The binder covers a largely hydrophobic surface on its target, a beta-lactamase-like protein 2 homolog from Myxobolidae. Its third strand pairs with a strand near the target's C-terminus, its first helix lies across the neighbouring side chains, and its first two strands meet the target's N-terminal region. All structures and outcomes here are model predictions, untested in the lab.

Target sequence: MFPEIPAVCKLGKSVIRILGCNPGIATLQGTNTYILGTGKERLLVDTGDGKSDAYIRHLRSTVNSENFTISKILITHWHFDHTGGINRVLNLFNNKISIHKFPEPLIDKQYEFNFLPLKHNEIFNIEGCGDIRILHTAGHSNDEIAIEIMDEKIIICGDTILGHGTTVTFRMVIFCRSL

Starting binder: SDKEIRKQIKERVKKALRLLNLIDESDDDLDMDINLISEYKNKQEYQVTVIYNGQLIEALVDVIQ

The predicted pose of the binder on its target:
């Protein structure tokens, strides 16, 4: 018997993973979201599909227990199970939140949000996380990114990696260290 | 099957490491340790460990069926 996958867990020192808890067979705990940083303003990677009250409760509880706000949302690609929760996340906070995405102009026009464009190798500095680097990793979709957390040598890979032609989805986070 | 899933994990991790320039594209002979560490309904989580050129590379891989 293996332990249950936790809805909220820490990955290293500066990353909190919150499972999206999306409805549906393939997505019950399928999508991952991540909070980057340890300061008062942190960055959220993806938002789930917007249909999970459980996800919003976990996000709110995490925010309250560590007393922070979200200043930026990074969207790893356009699919609904990553973008669908944007409005619900915005409604949790009183502060201005910028939303960032690698451009897919024809698809991006269909959204009500004003996405700020991400660029390959763009650097953000996040308190307590250090520099993060955006890697354009087109494959699953043309706009998909991976995120390198440079100081901790953690790489958050979106859905890009490798599920073409199957009903099986693979998602991974990569950790590197010198021996 | 479990054997097939582990084979797919191996191939997908290798492709990811190459895409991210963490290993040389010509290196096919990677020794991967693949362990199932948790599961819930149709989601399994594996820990994959690779030692490559003095680097410990670990991947936390979610498999969703």
């Amino acid at each position: 018997m293996f332990p249950e996958i936790p809805a909220v867990c820490k990955l290293g020192k500066s990353v909190i993973r919150i499972l999206g808890c999306n409805p549906g067979i393939a997505t019950l705990q399928g999508t991952n979201t991540y909070i980057l940083g340890t300061g008062k303003e942190r960055l959220l990677v993806d938002t789930g599909d917007g249909k999970s009250d459980a996800y919003i409760r976990h996000l709110r509880s995490t925010v309250n227990s560590e007393n922070f706000t979200i200043s930026k949302i990074l969207i790893t690609h356009w699919h609904f199970d990553h973008t669908g929760g944007i409005n619900r996340v915005l409604n949790l906070f009183n502060n201005k939140i910028s939303i960032h995405k690698f451009p897919e102009p024809l698809i991006d026009k269909q959204y009500e949000f004003n996405f700020l464009p991400l660029k390959h190798n763009e650097i953000f500095n996040i308190e307590g996380c250090g520099d993060i680097r955006i890697l354009h990793t087109a494959g699953h979709s043309n706009d998909e990114i991976a995120i390198e957390i440079m100081d901790e040598k953690i790489i958050i890979c979106g859905d890009t990696i490798l599920g073409h032609g199957t009903t099986v989805t693979f998602r991974m986070v990569i950790f590197c260290r010198s021996l | 099957s479990d054997k097939e899933i582990r084979k797919q994990i191996k191939e997908r991790v290798k492709k990811a490491l190459r895409l991210l320039n963490l290993i040389d594209e010509s290196d096919d002979d990677l020794d991967m340790d693949i362990n199932l560490i948790s599961e819930y309904k149709n989601k399994q989580e594996y820990q994959v460990t690779v030692i490559y050129n003095g680097q410990l590379i670990e991947a936390l891989v979610d498999v969703i069926q």

Each variant mutates the current lead, the best binder so far, and is compared with it. The starting binder is the first lead.

Q: The binder's Tyr40, in strand 1, touches target Glu4 and Gln29, while its Ala59 and Val61 graze the target's pairing strand. True or false: with Y40N, A59P and V61N, predicted binding falls below the lead's.

A: True, by a large margin. No reliable pose emerges, so there are no contacts to read. Proline lacks a backbone NH and may distort strand 3, and asparagine is a poor partner for a greasy surface.

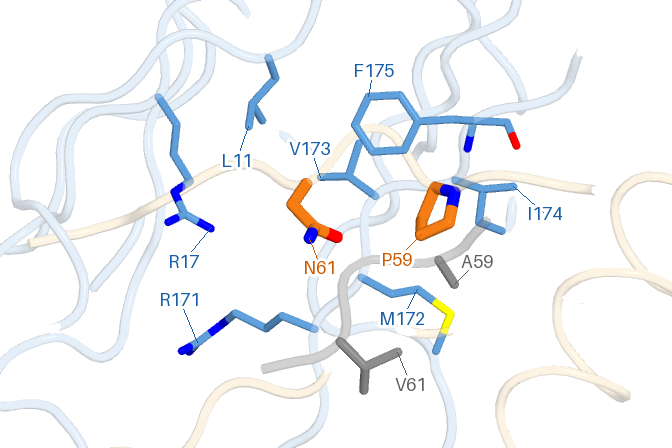
V61N and A59P, laid onto the earlier pose near target Arg171 to Phe175, with old side chains gray, new ones orange and target residues blue. Dashes in these pictures mark polar contacts in a single prediction; some don't hold up in repeat predictions, and the text doesn't count them.

Q: The binder's helix residue Lys15 has no steady contact, and its Glu45, in strand 2, touches target Ile5 and forms a salt bridge with Arg17. If we introduce K15R and E45M, should we expect improvement?

A: No, expect a decline. The arginine only brushes target Ala138. Methionine keeps the Ile5 contact but has no charge to offer Arg17, a plausible cause.

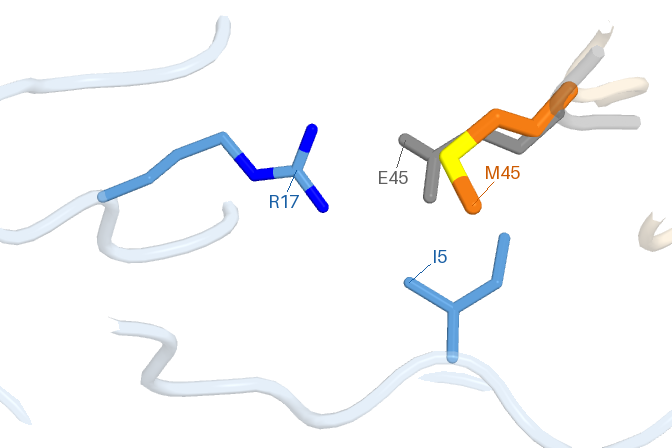
E45M beside target Ile5 and Arg17.

Q: The binder's Leu17 (helix), Leu22 (loop) and Ser38 (strand 1) rest against target Ile174, Cys176 and Ile5, respectively. Is predicted binding worse or better with L17I, L22Y and S38P?

A: Much worse. Tyrosine adds contact with target Ile155 and a hydrogen bond to Glu148, but isoleucine loses Ile174 and proline shifts to Pro3. The binder's Leu36 also leaves target Phe2, suggesting that proline disturbs strand 1.

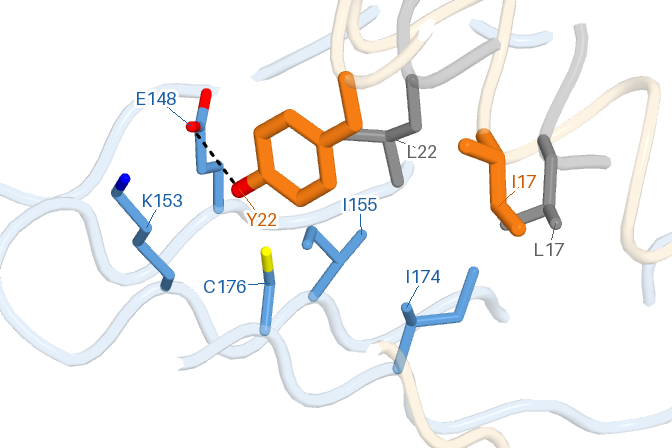
L22Y and L17I near target Glu148, Ile155, Ile174 and Cys176.

Q: The binder's Leu22 and its strand 3 residue Ile57 both touch target Cys176, and its Glu45 pairs with target Arg17. What are L22F, E45D and I57T likely to do to binding?

A: Likely diminish it. Phenylalanine finds no new partner, and threonine makes only glancing contact. Aspartate keeps the charge but loses the salt bridge, probably because it is too short.

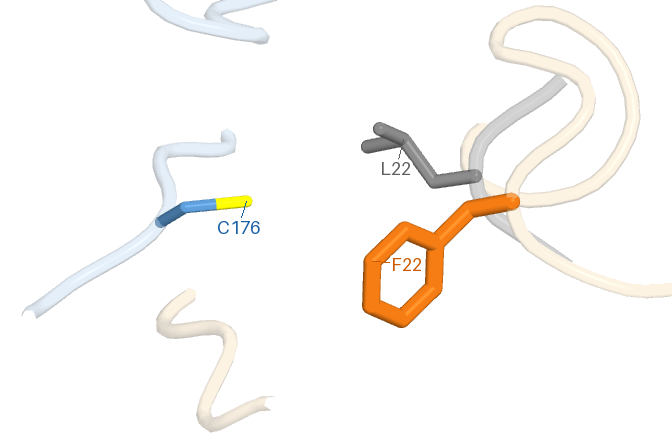
L22F beside target Cys176, with the old binder laid onto the new pose.

Q: In strand 3, the binder's Leu60 and Ile64 make backbone hydrogen bonds with target Val173 and Thr169, and Ile64 also leans on Thr169 and Arg171. Would a variant with L60P and I64Q be preferred over the current lead?

A: No, the lead is predicted to bind better. Backbone bonds persist at both positions, and glutamine trades target Arg171 for the Thr27 to Gln29 stretch. Proline cannot donate a hydrogen bond, so it may still weaken the pairing.

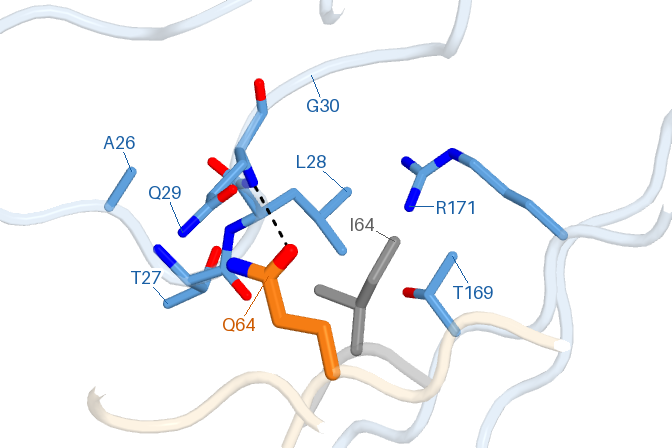
I64Q near target Thr27, Leu28, Gln29, Thr169 and Arg171.

Q: The binder's Glu58 pairs through its backbone with target Phe175, and its Ile64 lies against target Thr169 and Arg171. True or false: with E58W and I64F, the binder is modelled to bind less well than the lead.

A: True. Tryptophan adds contact with target Phe175 and Arg177, while phenylalanine swaps Arg171 for Gln29. Both replacements of the binder's Ile64 give up Arg171, which may matter, though neither comes alone.

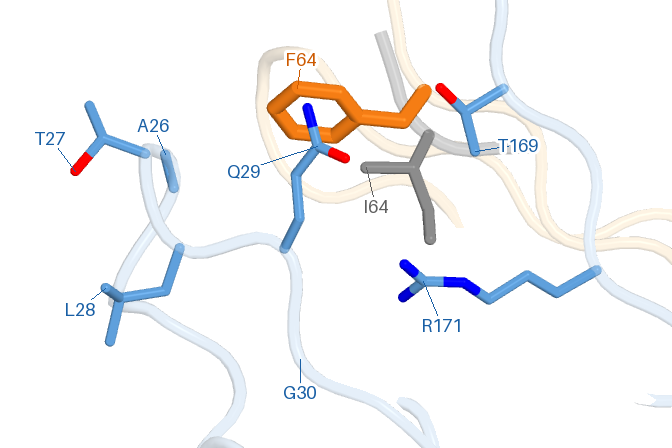
I64F near target Gln29, Thr169 and Arg171.

Q: The binder's Leu20 (helix) touches target Ile155, its Lys41 (loop) touches Leu28, and its Leu56 (strand 3) touches Arg177 and Leu179. Should we expect improvement from L20V, K41R and L56V?

A: No, expect weaker binding. The valines keep those partners, and the one at 20 adds target Glu148. But arginine lets go of Leu28, and the binder's Ile51 loses target Leu179. The shorter side chains may pack less snugly.

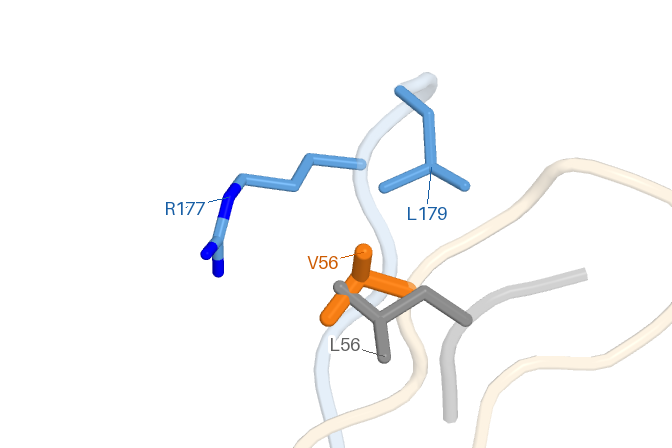
L56V beside target Arg177 and Leu179.

Q: The binder's Ser38 sits against target Ile5, and its Glu58 has a backbone bond to target Phe175. Is predicted binding worse or better with S38D and E58V?

A: Worse. Both contacts survive, but the binder's Glu39 loses its backbone bond to target Pro3. Aspartate may be unwelcome between hydrophobic Ile5 and acidic Glu4.

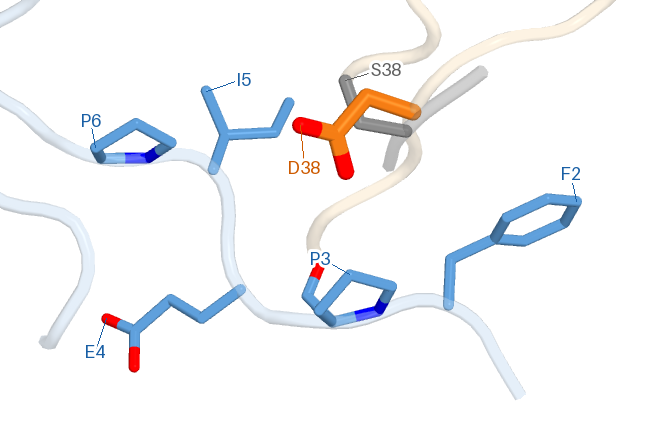
S38D beside target Phe2 to Pro6.

Q: The binder's helix residue Arg12 touches target Leu162 and Phe170 and hydrogen-bonds to the Leu162 backbone. Its Lys43, in strand 2, touches target Ile5 and hydrogen-bonds to Gln29 and Asn32. What are R12Q and K43Q likely to do to binding?

A: Likely enhance it, and this variant becomes the lead. Glutamine at 12 stays against target Leu162 and Phe170, while glutamine at 43 keeps only Ile5. Hydrogen bonds are lost, so the contacts don't explain the gain. Perhaps neutral side chains cost less to bury here.

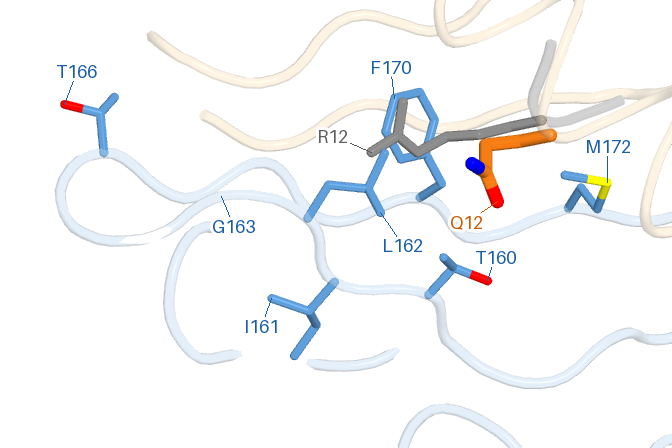
R12Q near target Leu162 and Phe170.

Q: The binder's Gln12 now touches target Leu162 and Phe170, its Leu17 touches Ile174, and its Leu22 touches Cys176. Would a variant with Q12V, L17I and L22Y be preferred for engaging the target?

A: No, the prediction favors the lead. Valine adds target Met172 and tyrosine adds Ile155, but isoleucine again loses Ile174. Branching close to the backbone probably gives it less reach than leucine and suits a helix less well.

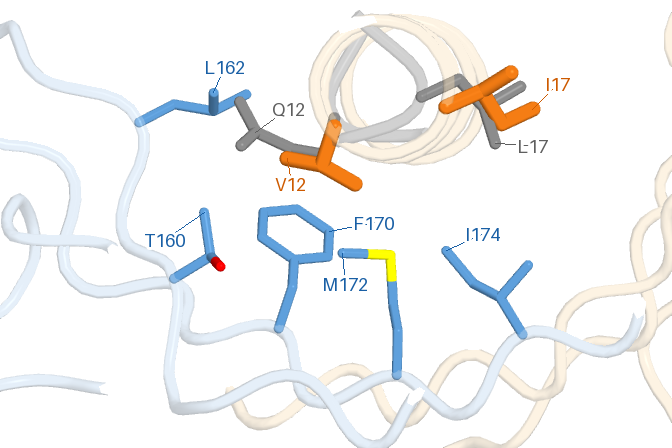
Q12V and L17I near target Leu162, Phe170, Met172 and Ile174.

Q: The binder's Leu20 touches only target Ile155, and its Ser38 touches target Pro3 and Ile5. True or false: with L20F and S38A, predicted binding no longer matches the lead's.

A: True only in that it now exceeds it: predicted binding is better, and both mutations carry forward. Alanine keeps the Ile5 contact, while phenylalanine settles among target Leu135, Thr137, Ala146, Ile155, Cys157 and Ile174. Filling this mostly hydrophobic pocket is the likeliest reason, though the mutations are not separated.

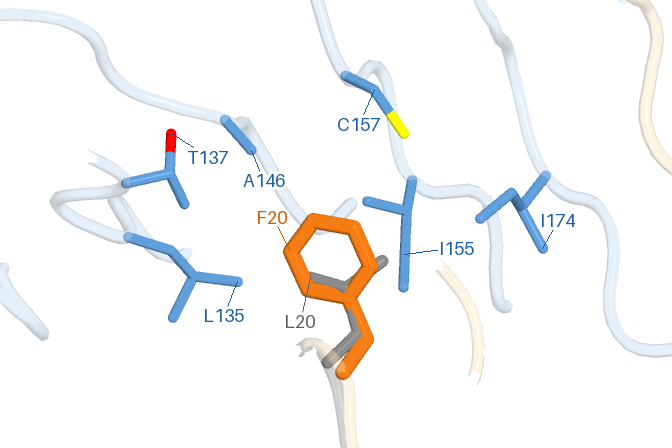
L20F among target Leu135, Thr137, Ala146, Ile155, Cys157 and Ile174.

Q: In strand 3, the binder's Leu56 touches target Arg177 and Leu179, its Glu58 now has a salt bridge to Arg177, and its Ala59 grazes Met172 to Ile174. If we introduce L56E, E58K and A59V, should we expect improvement?

A: Yes, improvement is expected, and all three enter the lead. Glutamate at 56 takes over the salt bridge while keeping leucine's contacts, lysine lies along target Phe175, and valine reaches Met172 and Ile174. The gain may come from a better-placed charge, fuller packing or valine's preference for strands.

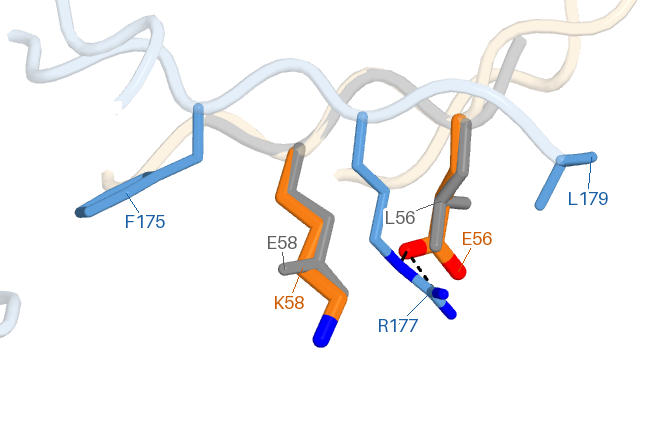
L56E and E58K beside target Phe175, Arg177 and Leu179.

Q: The binder's Glu45 still touches target Ile5 and pairs with Arg17, and its terminal Gln65 rests on target Val168. Is predicted binding worse or better with E45W and Q65K?

A: Worse. Tryptophan keeps Ile5 but forfeits the salt bridge, and lysine only skims Thr167 and Val168. As with methionine and aspartate at 45, losing the link to target Arg17 is a likely contributor.

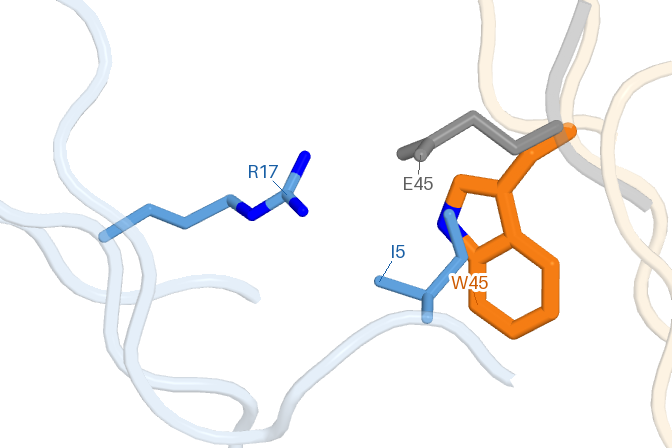
E45W beside target Ile5 and Arg17.

Q: The binder's Phe20 fills the pocket around target Ile155, its Gln43 touches Ile5, and its Lys58 lies along Phe175. What are F20L, Q43I and K58E likely to do to binding?

A: Likely weaken it. Isoleucine keeps target Ile5 and glutamate regains a salt bridge with Arg177, but leucine retains only Ile155 from the pocket. That loss supports the case for the aromatic ring.

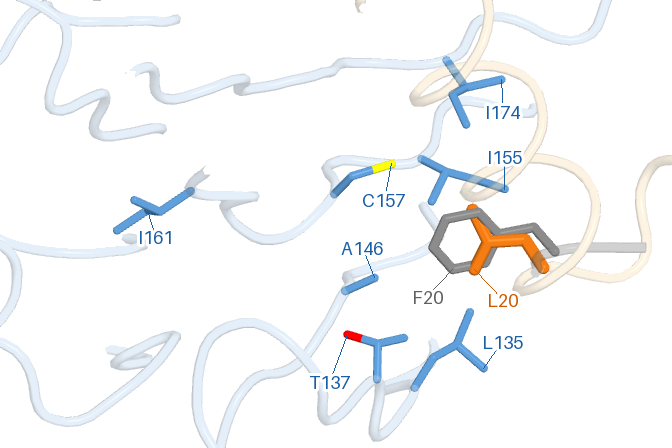
F20L near target Leu135, Thr137, Ala146, Ile155, Cys157 and Ile174.

Q: The binder's Glu56 touches target Leu179 and has a salt bridge to Arg177, while its Leu60 pairs by backbone with target Val173. Would a variant with E56Q and L60F be preferred over the lead?

A: No, the lead is expected to bind better. Phenylalanine adds contact with target Phe175, but glutamine reduces the salt bridge to a hydrogen bond and loses its packing against Arg177. The missing charge may outweigh the added ring.

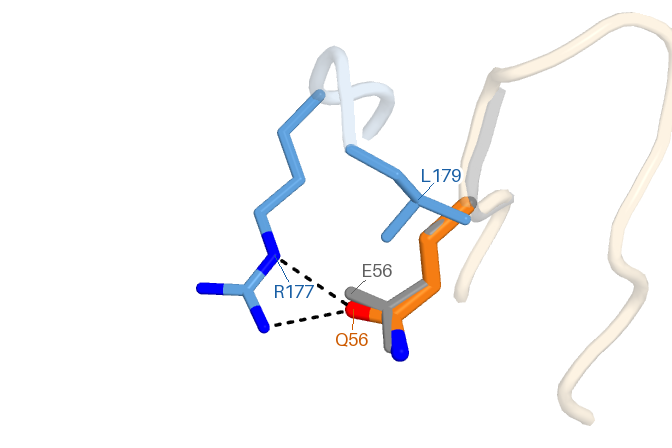
E56Q beside target Arg177 and Leu179.

Q: The binder's helix residue Val13 only brushes target Met172, and its Ala38 sits against target Ile5. True or false: with V13F and A38W, predicted binding is weaker than the lead's.

A: True, far weaker. Phenylalanine gains nothing, while tryptophan extends to target Thr27 and Leu28. The binder's Leu17 and Leu22 both lose target Ile174, and its Glu39 loses the backbone bond to Pro3. The added bulk may push the binder out of position.

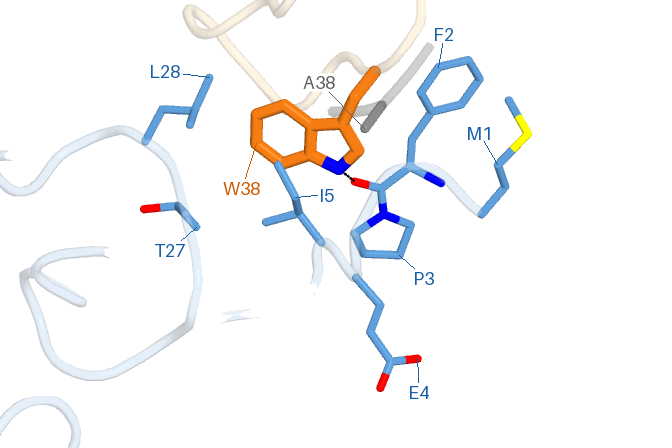
A38W near target Ile5, Thr27 and Leu28.

Q: The binder's Glu39, in strand 1, touches target Phe2 and bonds to the Pro3 backbone, and its Ile51, in strand 2, touches target Leu179. Should we expect improvement from E39Q and I51T?

A: No, expect a decline. Glutamine preserves its contacts, but threonine loses target Leu179, and the backbone bonds from the binder's Gly54 and Glu56 to Leu179 and Arg177 disappear. Isoleucine probably helps hold this end of the pairing closed.

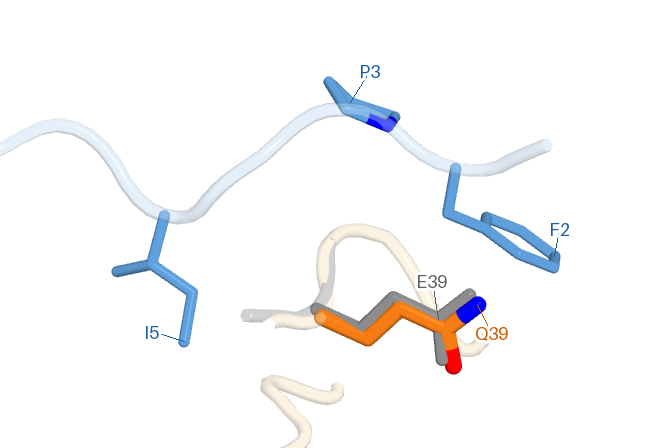
E39Q beside target Phe2, Pro3 and Ile5.

The best design overall carries R12Q, L20F, S38A, K43Q, L56E, E58K and A59V. It is predicted to bind far better than the starting binder, with a confidently modelled interface.

Final binder: SDKEIRKQIKEQVKKALRLFNLIDESDDDLDMDINLIAEYKNQQEYQVTVIYNGQEIKVLVDVIQ

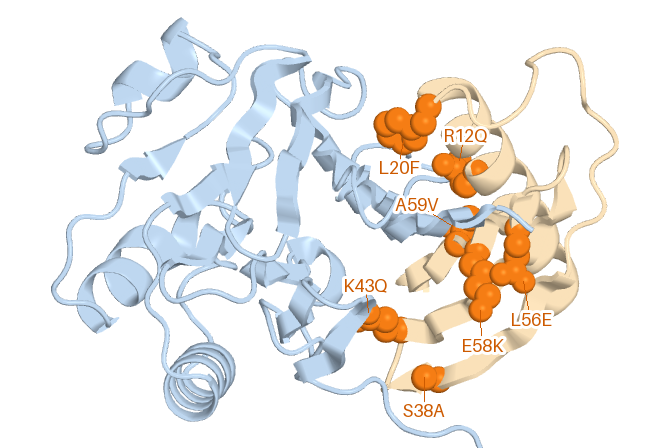
The final complex, with the target pale blue, the binder pale orange and side chains that differ from the start shown as orange spheres.

So what does this target want? Mutations always come in groups here, so each position's role is an inference. The predictions favor an unbroken binder strand paired with target Thr169 to Leu179, with valine at binder position 59 against Met172 and Ile174, isoleucine at 64 against Thr169 and Arg171, and isoleucine at 51 supporting Leu179.

On the binder's helix, they favor phenylalanine at 20 in the pocket around target Ile155 and leucine at 17 against Ile174. Glutamates at binder positions 45 and 56 answer target Arg17 and Arg177, and the binder's Asp62 also pairs with Arg17. Neutral glutamines at 12 and 43 and a small alanine at 38 complete the favored set.

The predictions argue against prolines in the binder's strands, acidic or bulky residues at 38, a large ring at 13, and giving up a salt bridge or a hydrophobic anchor for extra contacts at the edge of the interface.